Substitutions in a minibinder against the toxin CdiA

The starting design is an 89-residue minibinder with three helices, set against a largely helical, hydrophobic surface of the toxin CdiA from Kosakonia. All structures and outcomes here are computed predictions, and nothing has been measured in a laboratory.

Target sequence, possibly a single domain of the toxin: MRELNTQEIAAVSGASLASIGSFLGFQAGNLADFITSKIGLSTNFGSYTSQIGTGIGQLFSLNFTDAKANITNGYNGLVSAIITAVGSFFKE

Starting binder sequence: PSEEEVENLIDKAVAAIIAALILIVAMAKVKKAKKHGPKKAKKEFLKVIKEEKKKLKKIYKGDPSMDKRINAAVDFLNNVIDEELKKRQ

Backbone model:
């Protein structure tokens, strides 16, 4: 029996609200990281916006414990990433 | 979880995203001014943040939750810029 490919696994499992939130958050943050790369900075806003998006999706799934953890951790990471980006921008 | 706790989490997350958005716009606009020294770069950076705040307040006019989140984002950015530039006096 062959292994299921990615599309077959996705069809069986279905998309979750957490996965939808994660994807949308990642795309938004990825755009921000692309823009900062054009001004000479290396940032990872996408990882934290994806984590926030995951947590928002978990709120709608009534998974409040995981939602709180993901939103809090994503928020703290994004705050730190903003501070780091400002420091990098003004360095030199 | 309480409704207040959930709202506070959303407020923090949205404010941080707004701060990141304003930051990337400001960095793009201030890039050339940076070569004229940190004081001029700071002045121009704070000017752009103020302009973006006005635009967002206009877009979300009559939305008190967004008003609060925009204020928090701007206050955070202003503080981060002030602290960073104190190091370079």
């Amino acid at each position: 029996m062959r292994e299921l490919n990615t599309q077959e696994i996705a069809a069986v499992s279905g998309a979750s609200l957490a996965s939808i939130g994660s994807f949308l958050g990642f795309q938004a943050g990825n755009l921000a990281d692309f823009i900062t790369s054009k001004i000479g900075l290396s940032t990872n806003f996408g990882s934290y916006t994806s984590q926030i998006g995951t947590g928002i999706g978990q709120l709608f799934s009534l998974n409040f414990t995981d939602a709180k953890a993901n939103i809090t951790n994503g928020y703290n990471g994004l705050v730190s990433a903003i501070i780091t980006a400002v420091g990098s921008f003004f360095k030199e | 979880p309480s409704e207040e706790e959930v709202e506070n989490l959303i407020d923090k997350a949205v404010a941080a995203i707004i701060a990141a958005l304003i930051l990337i716009v400001a960095m793009a606009k201030v890039k050339k001014a940076k070569k004229h020294g940190p004081k001029k770069a700071k002045k121009e950076f704070l000017k752009v943040i103020k302009e973006e705040k006005k635009k967002l307040k206009k877009i979300y006019k009559g939305d008190p939750s967004m008003d609060k989140r925009i204020n928090a984002a701007v206050d955070f950015l202003n503080n981060v810029i002030d602290e960073e530039l104190k190091k370079r006096q």

The binder's first helix supplies much of the interface, running from target L59, F64 and K68, past Y75 and I82, to I39 and F89. The second helix meets target F89 and F90, and the third lies along the target from V79 to K91. Each trial alters the running best, which is initially this design, and all substitutions are in the binder.

Trial 1 combines A to I at position 19 with L to R at position 85, and predicted binding is weaker. In the first helix, I19 only grazes target Y75 and I82. In the third, the charged R85 gives up the leucine's packing against target F90. Binder A16 and A20 also lose contacts, suggesting that bulk at position 19 disturbs its neighbours, though either substitution could be responsible.

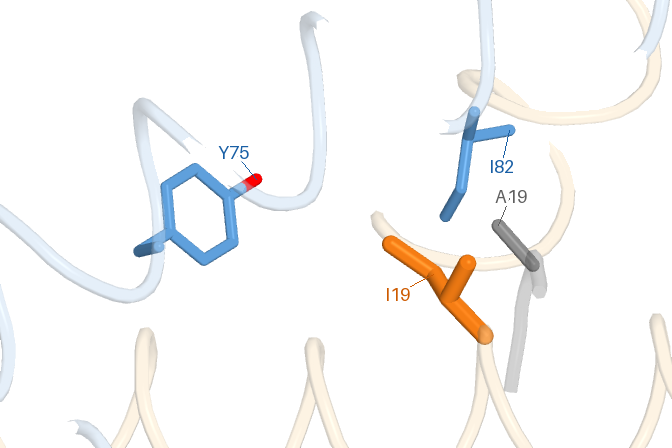
A to I at position 19 near target Y75 and I82, with the old side chain gray, the new one orange and target residues blue. In every panel, a dashed line is a polar contact in that particular model; the text follows the consensus of the predictions, so the two can differ.

Trial 2, A to G at position 20 with K to G at position 31, is predicted to be neutral. These first-helix residues lose their packing against target I82 and I39, respectively. Both contacts appear dispensable, and even glycine's tendency to loosen helices brings no evident net cost.

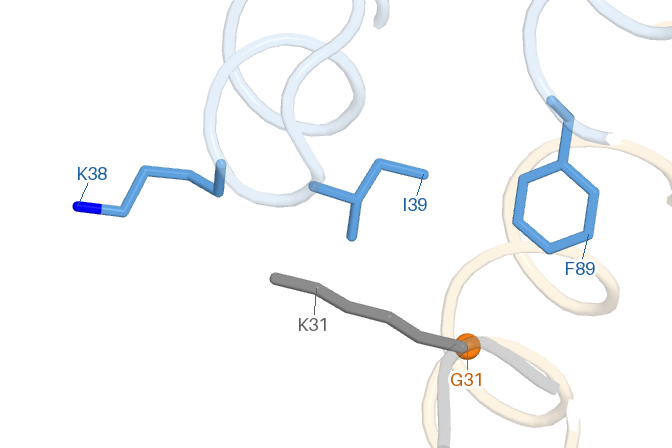
K to G at position 31, with target K38, I39 and F89.

In trial 3, A to M at position 13, A to L at position 19 and R to I at position 88 give a far poorer predicted binder. Position 13 shifts from target I52 to I56, L19 reaches target I82, and I88 cannot make the arginine's hydrogen bonds to the target backbone. Binder E5, V6 and I10 lose packing, as might happen if the larger side chains prop up that end of the first helix.

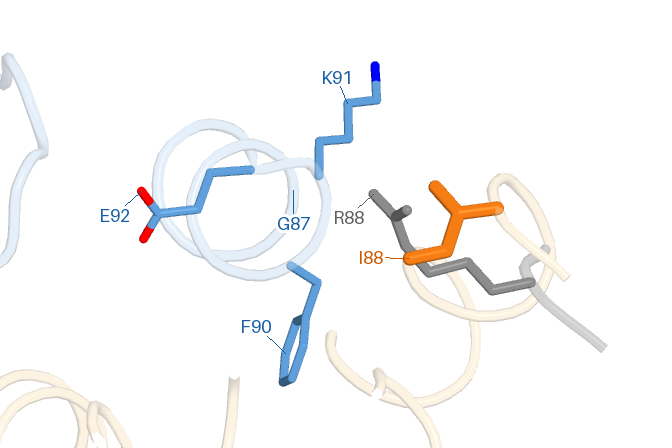
R to I at position 88, with target G87, F90, K91 and E92.

Trial 4 pairs L to I at position 9 with A to V at position 19 and comes out far behind in the prediction. I9 retains target K68 and I71, while V19 settles against target I82 and binder F76 loses it. These modest changes hardly explain the drop. Both new residues branch at the beta carbon, which may suit the first helix poorly.

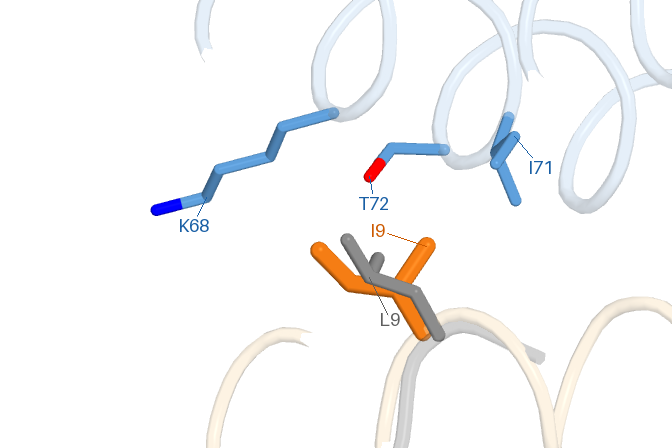
L to I at position 9, with target K68, I71 and T72.

Trial 5, E to Q at position 84 with R to A at position 88, leaves predicted binding about the same. Q84 keeps target V86 and G87 but releases F90. Alanine removes the arginine's packing and its hydrogen bonds to the backbone of target G87 and F90, so these interactions at the end of the third helix seem to contribute little.

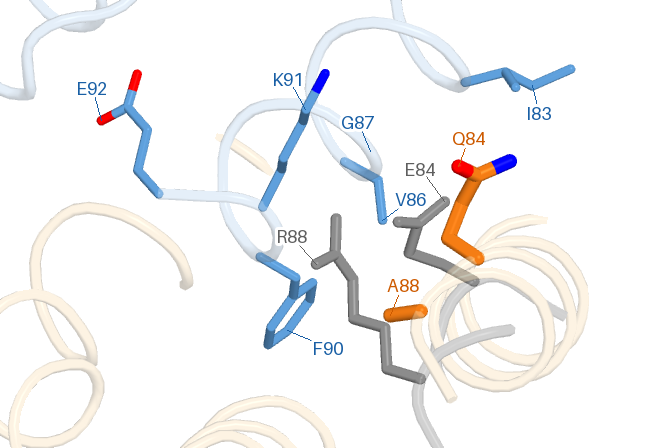
E to Q at position 84 and R to A at position 88, near target V86, G87, F90 and K91.

Trial 6 makes one substitution, A to Y at position 13, which is predicted to be strongly deleterious. The tyrosine keeps the alanine's contact with target I52 and adds I56. Despite that added contact, a large ring with a polar hydroxyl probably fits badly where the helix passes close to these isoleucines.

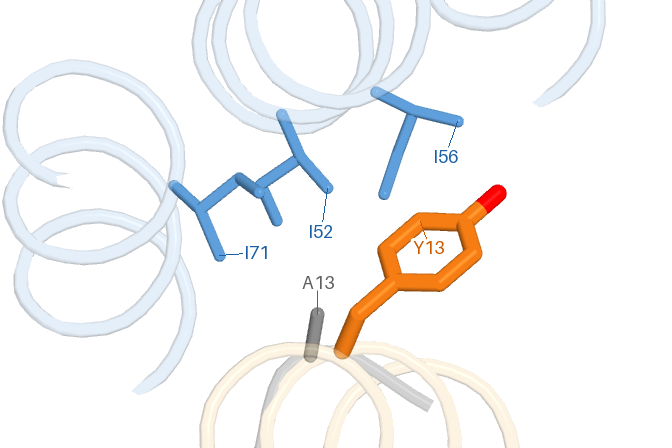
A to Y at position 13, with target I52, I56 and I71.

With A to Y at position 20, I to M at position 81 and R to Y at position 88, trial 7 is predicted to bind more weakly. Y20 extends beyond target I82 to A32, T49 and L78, while binder A16 loses L78, possibly through crowding. M81 trades target V86 for F90, and Y88 keeps only a hydrogen bond to the F90 backbone. The individual effects cannot be separated.

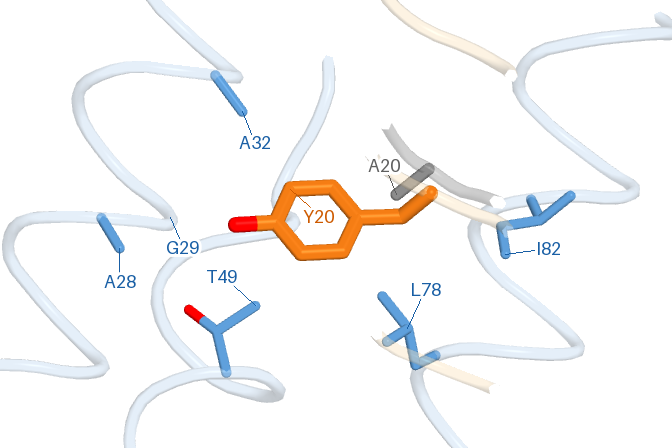
A to Y at position 20, near target A32, T49, L78 and I82.

Trial 8 introduces K to F at position 12 and F to W at position 76, with little change in predicted binding. F12 lies against target Y75 as the lysine does, and W76 covers the same hydrophobic patch of target V79, I82 and I83. The added aromatic bulk finds no new partners.

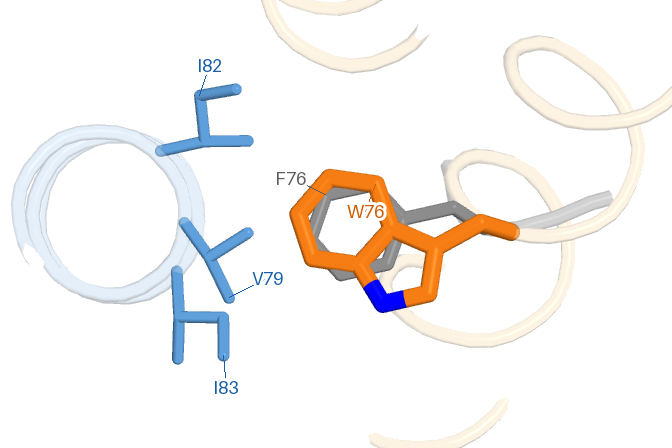
F to W at position 76, with target V79, I82 and I83.

In trial 9, A to L at position 16, A to K at position 19 and F to W at position 76 make predicted binding much weaker. The binder cannot be placed reliably, so its new contacts are unknown. Since W76 is tolerated in trial 8, the likelier cause is the replacement of small alanines facing target Y75, L78 and I82 with long side chains.

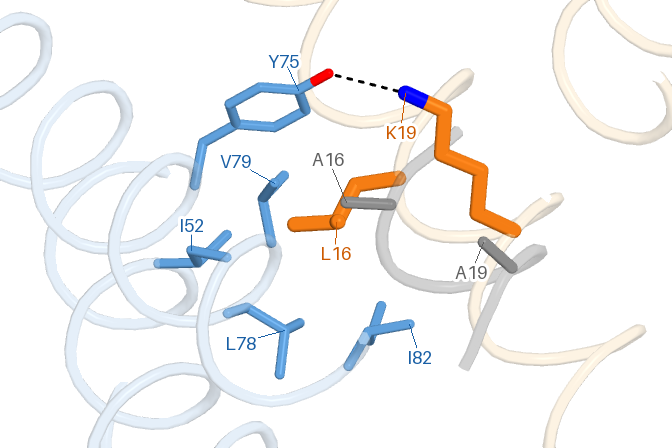
A to L at position 16 and A to K at position 19, near target Y75, L78 and I82.

Trial 10 combines E to W at position 5, L to K at position 85 and R to K at position 88, and comes out level in the prediction. W5 forfeits a salt bridge to target K68 but packs against both that residue and F64. Neither lysine keeps hold of target F90. These changes may be individually small, or may offset one another.

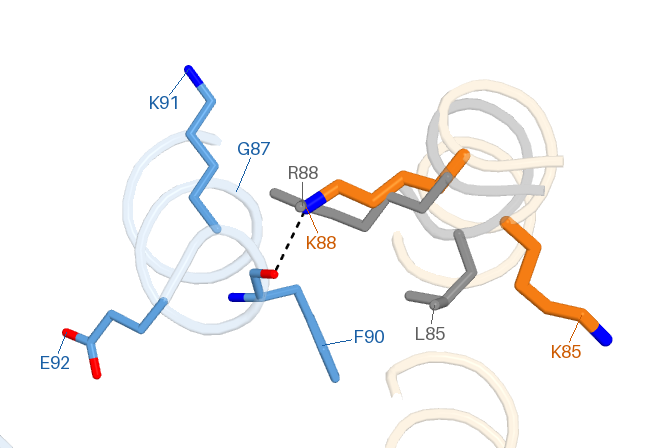
R to K at position 88 and L to K at position 85, near target F90 and K91.

Trial 11, I to Y at position 17 with I to Q at position 24, yields a poorer predicted binder. Y17 exchanges slight contact with target I52 and L78 for packing against F23 and T49. The polar Q24 leaves the hydrophobic target A32 and I35 for target F45. The binder shifts on the target, suggesting that its original placement does not accommodate this pair.

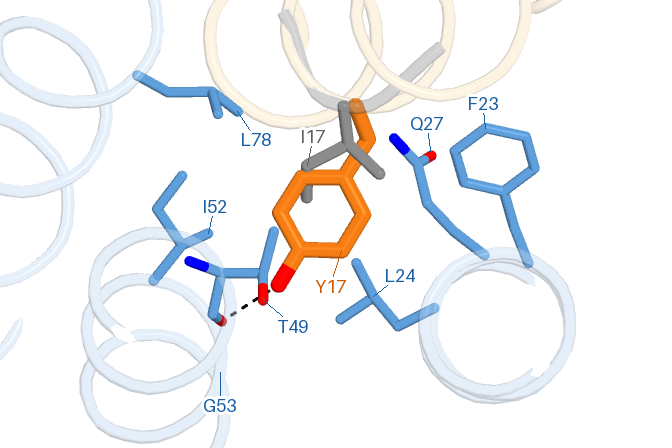
I to Y at position 17, with the old binder overlaid on the new pose, near target F23, T49, I52 and L78.

Trial 12 makes A to G at position 13, F to M at position 45 and R to L at position 88, and is predicted to bind more tightly. G13 only brushes target I52 and I71, while binder V6 gains target F64 and binder I17 gains target T49. M45, in the second helix, retains target F89 and F90, and L88 rests on target F90 and K91 without the former hydrogen bonds. Glycine may let the first helix sit closer, although its effect is not isolated. All three substitutions are carried forward, replacing the starting design as the running best.

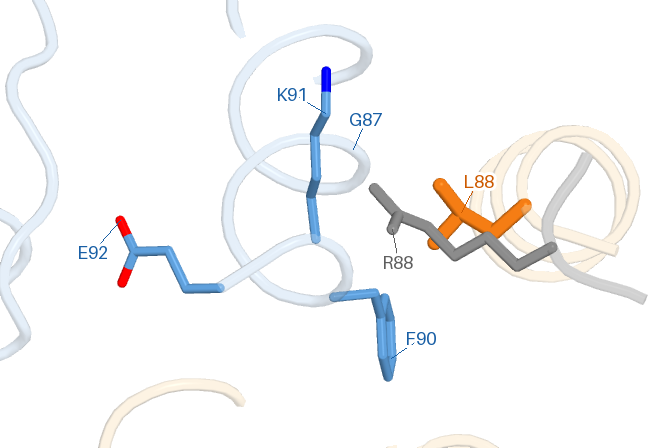
R to L at position 88, with target G87, F90, K91 and E92.

In trial 13, A to S at position 19 with V to A at position 80 is predicted to be beneficial. Serine, like alanine, just skims target I82. A80 largely withdraws from target I83 and V86, and binder F76 picks up I83, although binder L23 and I24 lose some packing. Less bulk may help the third helix settle, but the contacts give no clear explanation. Both substitutions join the running best.

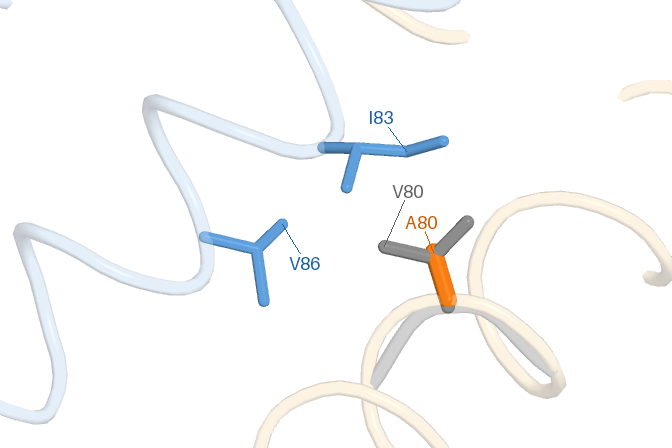
V to A at position 80, with target I83 and V86.

Trial 14 changes only I to A at position 24, and predicted binding is stronger. Alanine still meets target A32 and I35. Nearby, binder A20 gains target F45 and binder L21 gains target A28 and L31, while binder F76 releases I83. A smaller side chain that remains nonpolar plausibly brings its neighbours within reach of the target. This variant becomes the running best.

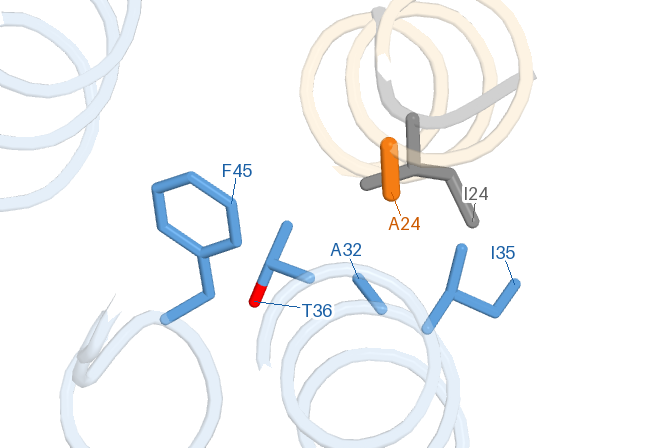
I to A at position 24, with target A32, I35, T36 and F45.

Trial 15, A to T at position 16 with L to M at position 88, is predicted to be neutral. The fairly small threonine preserves contact with target Y75 and L78, and methionine adds target G87 to F90 and K91. Some packing is lost elsewhere, and neither substitution is kept.

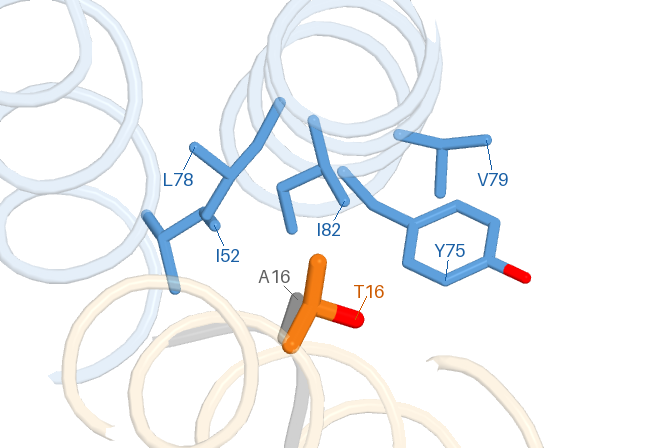
A to T at position 16, near target Y75, L78 and I82.

Trial 16 brings together L to I at position 9, L to A at position 23 and I to K at position 81, and comes out behind in the prediction. I9 loses target L59, A23 gives up the leucine's packing against target I82 and V86, and K81 leaves target F90. Each removes hydrophobic contact, so any of them could contribute, despite gains elsewhere.

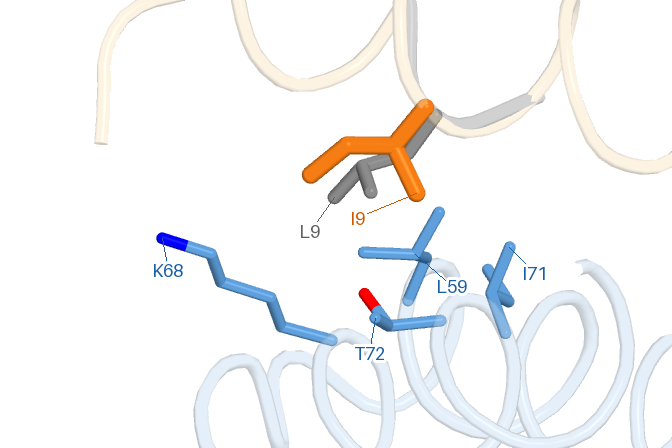
L to I at position 9, with target L59, K68, I71 and T72.

In trial 17, L to I at position 9 with L to Y at position 23 is predicted to be deleterious. I9 again loses target L59. Y23 leaves target I82, keeps V86, reaches target T36, F45 and A85, and hydrogen bonds to the A85 backbone. The tyrosine may be unfavorable itself, or may simply fail to make up for the isoleucine.

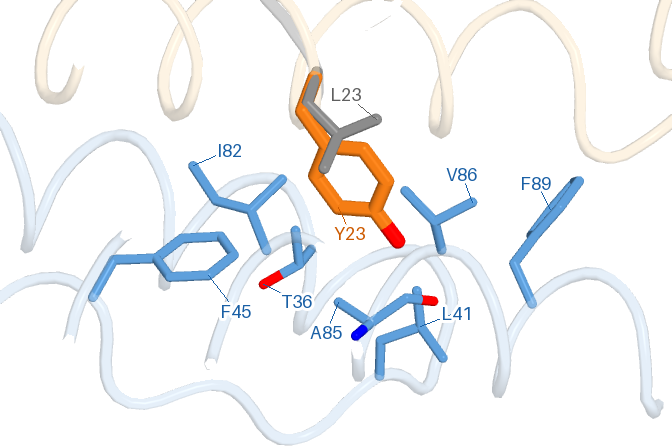
L to Y at position 23, near target T36, F45, I82, A85 and V86.

The best design overall comes from trial 14 and is a far better predicted binder than the start, with a confidently modelled interface. It carries G13, S19, A24, M45, A80 and L88.

Final binder sequence: PSEEEVENLIDKGVAAIISALILAVAMAKVKKAKKHGPKKAKKEMLKVIKEEKKKLKKIYKGDPSMDKRINAAVDFLNNAIDEELKKLQ

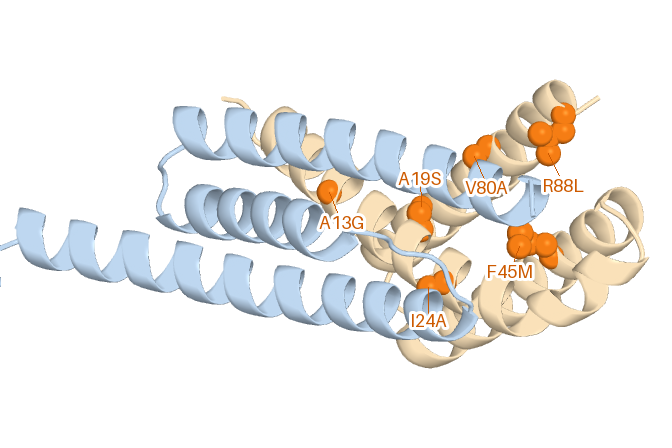
The final complex, with the target pale blue, the binder pale orange and side chains that differ from the start as orange spheres.

Against this target, the predictions favor hydrophobic side chains interspersed with small residues. On the first helix, binder L9 meets target L59, K68 and I71, binder L21 meets target A28, L31 and A32, and binder L23 meets target I82 and V86. Binder F76 covers target V79 and I82, while binder M27, M45, I81, L85 and L88 gather around target F89 and F90. Leucine appears preferable at positions 9 and 23, and isoleucine at 81, although their replacements occur only in combinations. Position 88 accepts varied side chains and does not appear to need arginine's hydrogen bonds.

The predictions also favor small residues at binder positions 13, 16, 19, 20, 24 and 80. The clearest evidence is alanine's predicted advantage over tyrosine at 13 and over isoleucine at 24, and the rest is inferred from combined substitutions. The main things to avoid are bulk at these positions and isoleucine at 9, since a larger side chain can touch more of the target and still give weaker predicted binding.